Student: The target is LYR motif-containing protein 2 from Pezizomycotina: MAFKHFLQRSRVISLYREIIRGTRRIADPNTRAESRRYARDEFERHRDVTDLGHIRYLISTGKTEWQGMERYVDGM

The starting nanobody, numbered sequentially along its chain, is: QVQLQESGGGLVQAGGSLRLSCAASGTISSFKQLGWYRQAPGKEREFVATILGRFLTKYADSVKGRFTISRDNAKNTVYLQMNSLKPEDTAVYYCAVGRRYGGGSPDSYDYWGQGTQVTVSS

Tutor: All structures and binding changes here are computed predictions, not measurements.

Student: The binder's Thr57, in CDR2, rests against target Tyr38 and makes a backbone hydrogen bond to target Ser35. Would T57I help or hurt?

Tutor: Help, and greatly, the model predicts. Isoleucine keeps both interactions and also reaches target Glu34. Its larger, nonpolar side chain probably covers this helix face better. This candidate becomes the template.

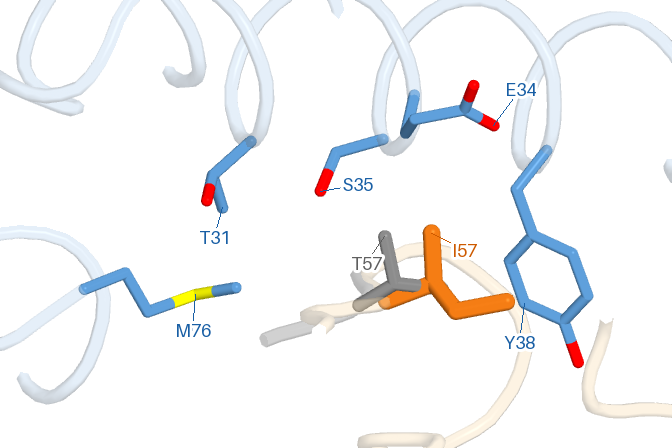
T57I near target Glu34, Ser35 and Tyr38, with the old side chain gray, the new one orange and target residues blue. Only one of the repeated predictions is pictured each time, with dashes for its possible hydrogen bonds; the text counts only contacts that most of the models share.

Student: In CDR2, Ile51 touches target Tyr38, Gly53 grazes Tyr38, Glu65 and Met69, and Leu56 lies against Trp66, Met69 and Met76. True or false: I51F, G53P and L56F together strengthen binding.

Tutor: False; predicted binding gets far weaker, with no reliable placement on the target. Added bulk or proline's rigid backbone could distort the loop, but the three effects can't be separated.

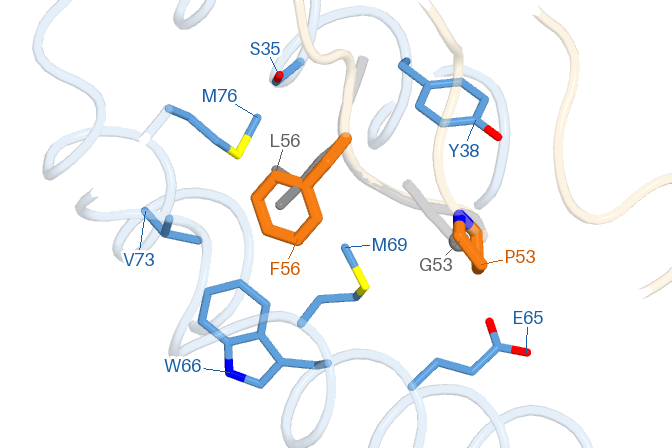
L56F and G53P near target Tyr38, Trp66 and Met69.

Student: The binder's Leu52 touches target Met76, while CDR3's Tyr101 contacts target Gly68, Met69 and Tyr72, with a backbone hydrogen bond to the last. With L52F, G53F and Y101W, would binding suffer?

Tutor: Yes, severely, in the prediction, and the binding position becomes uncertain. All three side chains grow, so crowding is plausible.

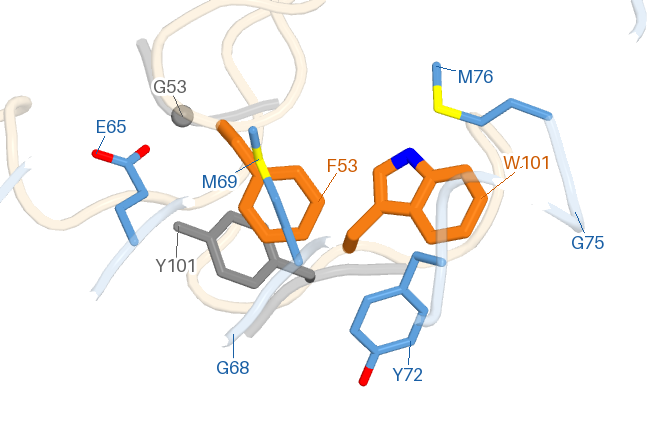
Y101W and G53F near target Glu65, Met69 and Tyr72.

Student: Is the interaction likely to be reinforced by L52N, L56R and I57L? The original residues cover the target's Met76, Trp66, Met69, Glu34 and Tyr38.

Tutor: No, it is predicted to be badly undermined, leaving no dependable arrangement. Polar groups may suit those methionines and the tryptophan poorly, though the changed shape at 57 could also matter.

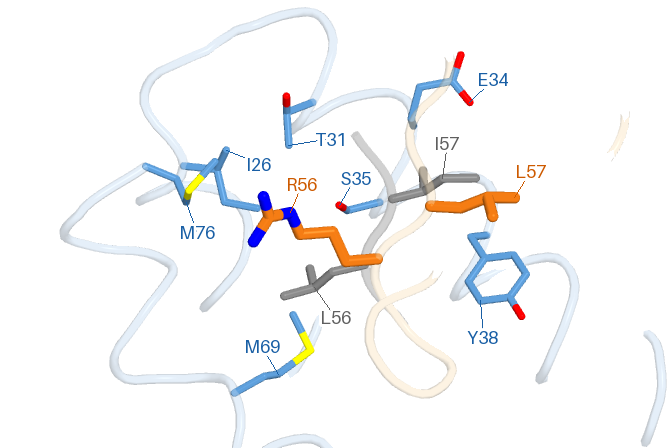
L56R and I57L near target Tyr38, Met69 and Met76.

Student: CDR2's Tyr59 leans on target Glu34. Characterise the effect of Y59L.

Tutor: Unfavourable: predicted binding suffers. Leucine only brushes target Thr31 and Glu34, and the binder's Lys58 loses contact with target Thr31. The shorter side chain probably can't replace the ring's broad surface.

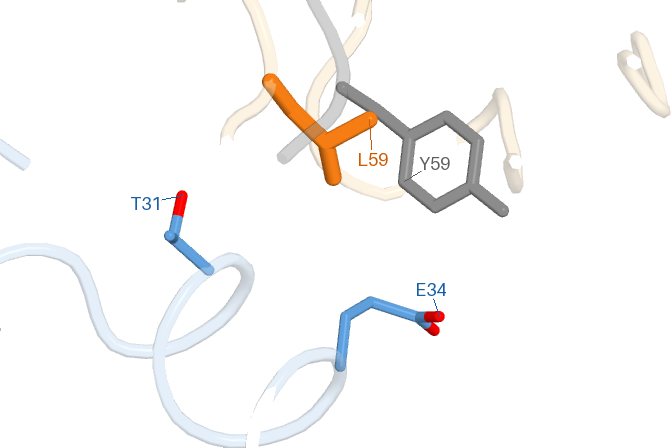
Y59L near target Thr31 and Glu34.

Student: CDR2's Arg54 contacts target Glu42, hydrogen-bonds to Thr61 and forms a salt bridge with Glu65. The binder's Lys58 touches target Thr31, and its Gly53 makes only glancing contact. Would G53E, R54D and K58Y help or hurt?

Tutor: Hurt, heavily, by the prediction, and no convincing complex emerges. Two new acids beside the target's glutamates would plausibly be repelled, although no single mutation can be blamed.

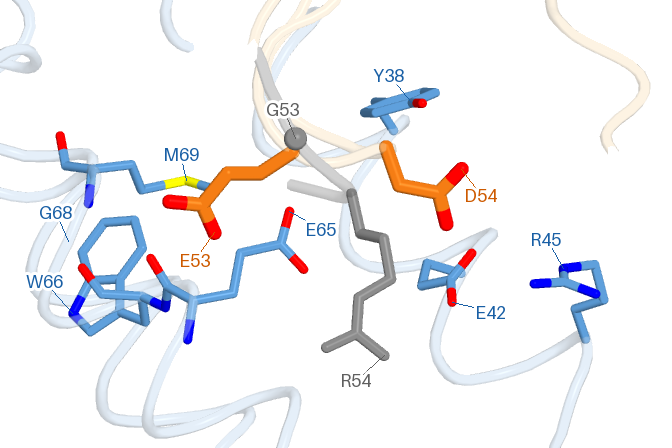
R54D and G53E, overlaid on the template's pose, near target Glu42 and Glu65.

Student: True or false: R54T alone, replacing that partner of target Thr61 and Glu65, strengthens binding.

Tutor: False; predicted binding gets far weaker, and the placement is unreliable. This isolates Arg54 as important. Threonine presumably lacks the reach and positive charge to sustain its polar network.

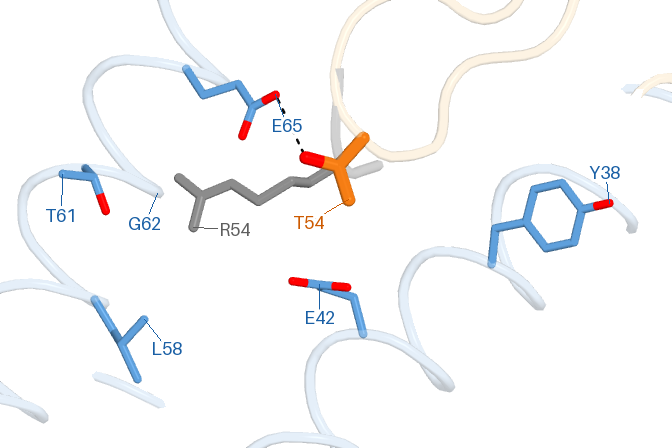
R54T near target Glu42, Thr61 and Glu65.

Student: CDR1's Gln33 and CDR3's Ser105 make no lasting contact, while the binder's Ile57 lies on target Glu34 and Tyr38. With Q33L, I57T and S105G, would binding suffer?

Tutor: Yes, a large loss is predicted. Positions 33 and 105 stay out of contact, and threonine gives up target Glu34. The binder's Arg54 and Phe55 also shed some interactions. Given the first candidate, the reversion at 57 is the likeliest cause.

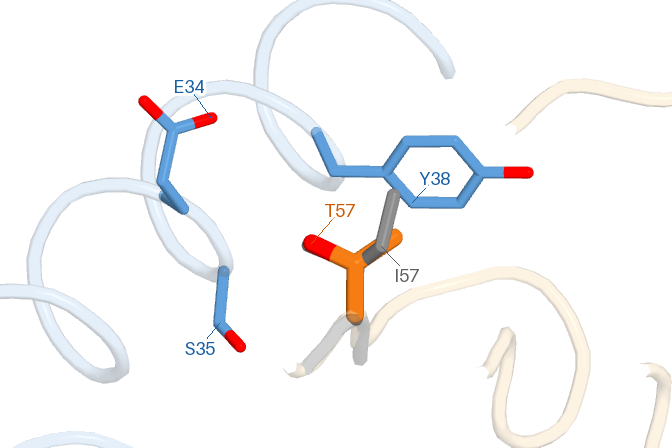
I57T near target Glu34, Ser35 and Tyr38.

Student: Are I51V, Y59R and Y101K likely to reinforce the interaction? The old residues meet target Tyr38, Glu34 and the Gly68–Tyr72 stretch, respectively.

Tutor: No, the model expects them to undermine it. Valine still touches target Tyr38 and arginine gains a salt bridge to target Glu34, but lysine loses target Tyr72. That loss may contribute; a new salt bridge doesn't guarantee a better design.

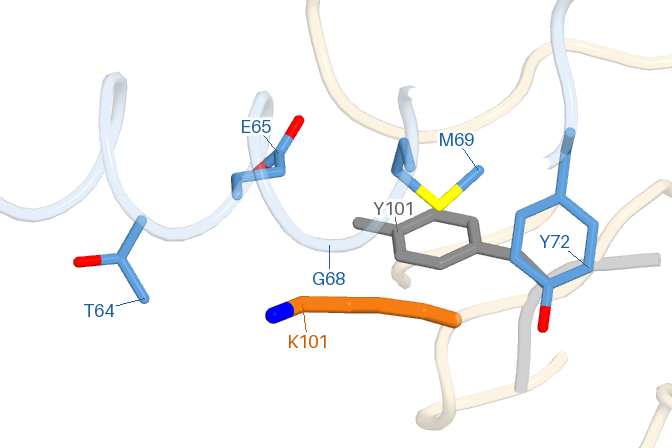
Y101K near target Gly68, Met69 and Tyr72.

Student: CDR2's Phe55 nestles among target Ile19, Ala39, Glu42, Phe43, Gly62, Glu65, Trp66 and Met69. Characterise F55P combined with Y59F and Y101A, at the tyrosines facing target Glu34 and Tyr72.

Tutor: Very unfavourable: predicted binding drops, with no trustworthy pose. Proline could hardly fill that largely hydrophobic pocket, though the other mutations may share responsibility.

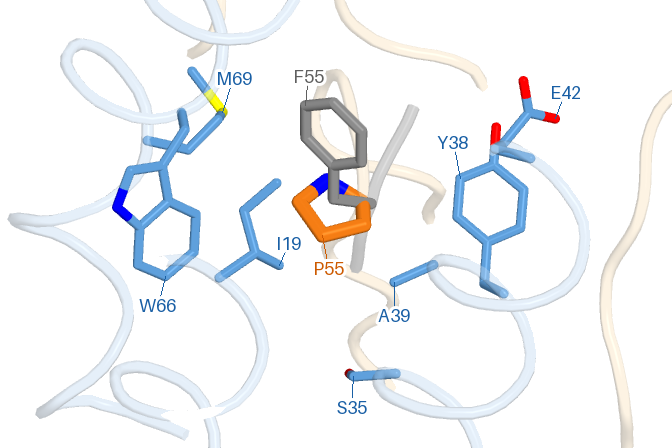
F55P near target Ile19, Ala39, Trp66 and Met69.

Student: Would L52E, R54K and F55Q help or hurt? They replace the residues at target Met76, the Thr61 and Glu65 pair, and that pocket.

Tutor: Hurt, with a steep predicted decline and no settled binding position. Two hydrophobic residues turn polar, and lysine keeps the charge but offers fewer hydrogen bonds than arginine. Any of these could matter.

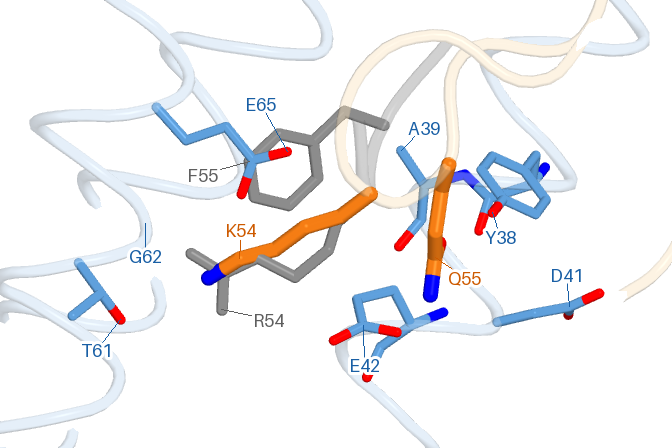
F55Q and R54K, overlaid on the template's pose, near target Ala39, Glu42 and Glu65.

Student: CDR3's Asp107 has no consistent target contact. True or false: D107E strengthens binding.

Tutor: False; predicted binding is essentially unchanged. Glutamate keeps the charge and likewise finds no partner. The template stays.

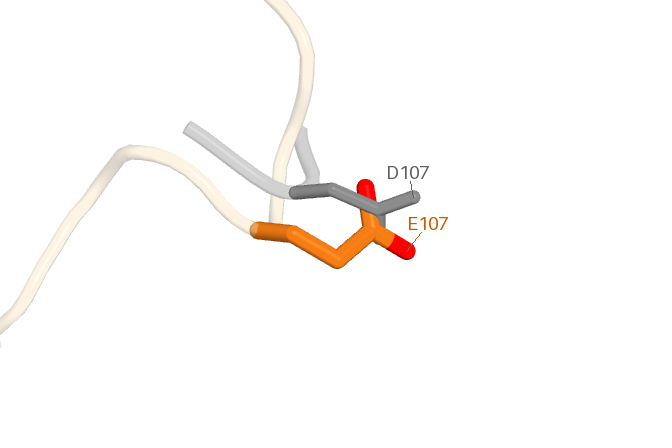
D107E, with no target residue near enough to show.

Student: If S105R were made, at another CDR3 position without steady contact, would binding suffer?

Tutor: No, it is expected to hold steady. Arginine doesn't engage the target either, and the mutation isn't kept.

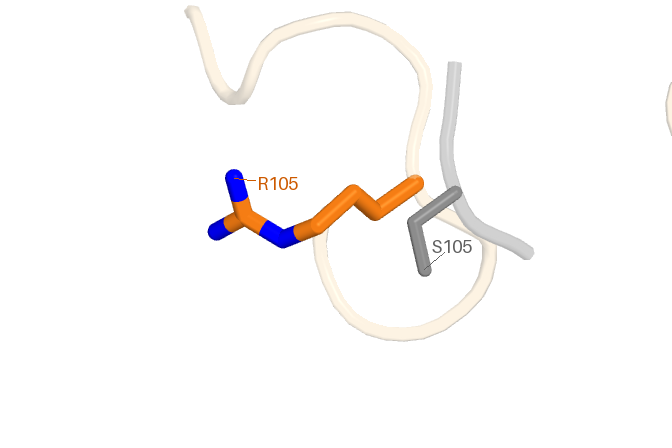
S105R, with no target residue within drawing distance.

Student: CDR3's Gly102 skims target Tyr72. Is G102M likely to reinforce the interaction?

Tutor: No, the prediction leaves it about as is. Methionine also only skims that ring, so its bulk apparently adds little useful surface. The template stands.

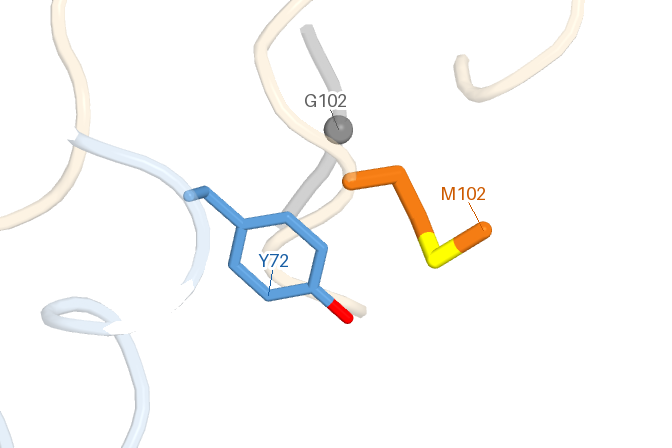
G102M near target Tyr72.

Student: Characterise Y101D, G103P and S105R together. In the binder, Tyr101 covers target Gly68, Met69 and Tyr72, Gly103 grazes target Tyr72, and Ser105 is free.

Tutor: Favourable: predicted binding improves, making this the template. Aspartate still touches all three target residues, though the backbone hydrogen bond goes. Proline settles against target Tyr72, and arginine brushes target Gly75. The binder's Lys58 gains a hydrogen bond to target Met76's backbone, while contact with target Met69 shifts from the binder's Phe55 and Leu56 to its Leu52.

Proline may stiffen the loop while adding contact. S105R alone was neutral, which points toward the other two or the combination.

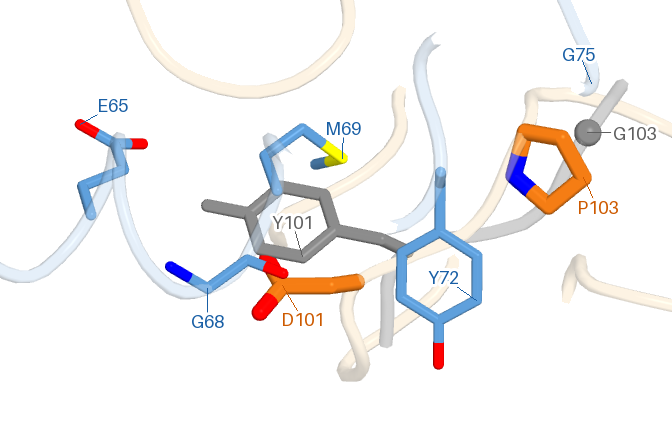
Y101D and G103P near target Gly68, Met69 and Tyr72.

Student: The binder's Phe55 now contacts target Ile19, Ala39, Glu42, Phe43, Gly62 and Trp66. Would F55W help or hurt?

Tutor: Hurt, the model predicts. Tryptophan keeps those neighbours and hydrogen-bonds to target Gly62's backbone. However, the binder's Arg54 loses its bond to target Thr61's backbone, and its Lys58 lets go of target Met76. The larger ring may nudge the loop out of position.

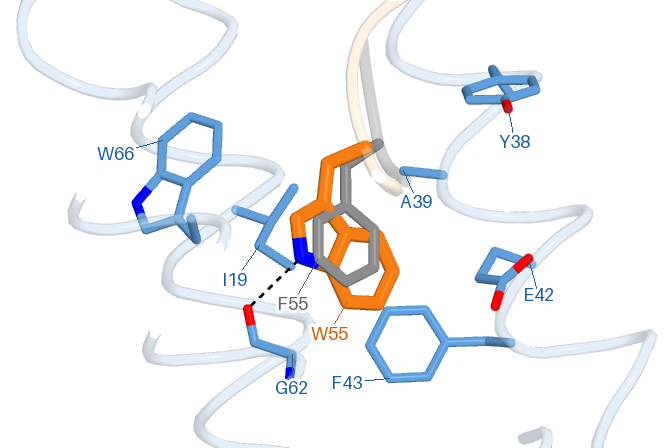
F55W near target Ile19, Phe43, Gly62 and Trp66.

Student: Which design is best overall?

Tutor: The one carrying T57I, Y101D, G103P and S105R, predicted to bind far better than the start, with a confidently modelled interface: QVQLQESGGGLVQAGGSLRLSCAASGTISSFKQLGWYRQAPGKEREFVATILGRFLIKYADSVKGRFTISRDNAKNTVYLQMNSLKPEDTAVYYCAVGRRDGPGRPDSYDYWGQGTQVTVSS

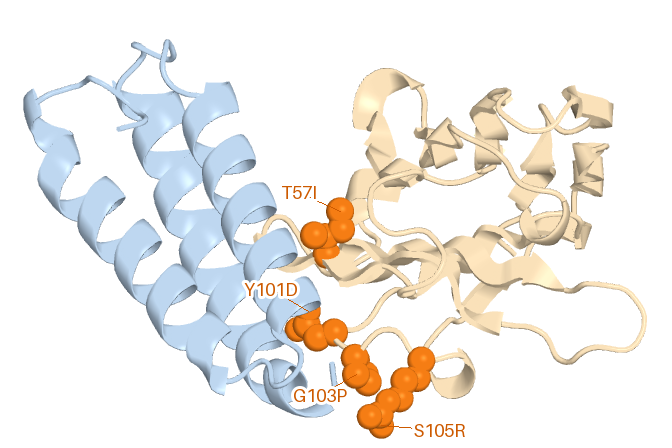
The final complex, with the target pale blue, the binder pale orange and side chains that differ from the start as orange spheres.

Student: What does this target want from a binder?

Tutor: The predictions favour an interface carried by CDR2. Position 54 wants arginine's long, positive side chain for target Thr61 and Glu65, and 55 wants a phenylalanine-sized ring in the hydrophobic pocket. Isoleucine suits 57, against target Glu34 and Tyr38, and tyrosine beats leucine at 59. Leucines at 52 and 56 cover the target's Met69, Met76 and Trp66, though neither was changed alone.

In CDR3, contact with target Tyr72 appears useful, and Asp101 with Pro103 supplies it without an aromatic residue. The substitutions at 102, 105 and 107 offer little individually.

The predictions discourage shortening Arg54, enlarging Phe55 or returning to threonine at 57. Replacing Gly53 or making CDR2's hydrophobic residues polar also looks risky, although that evidence comes only from combined mutations.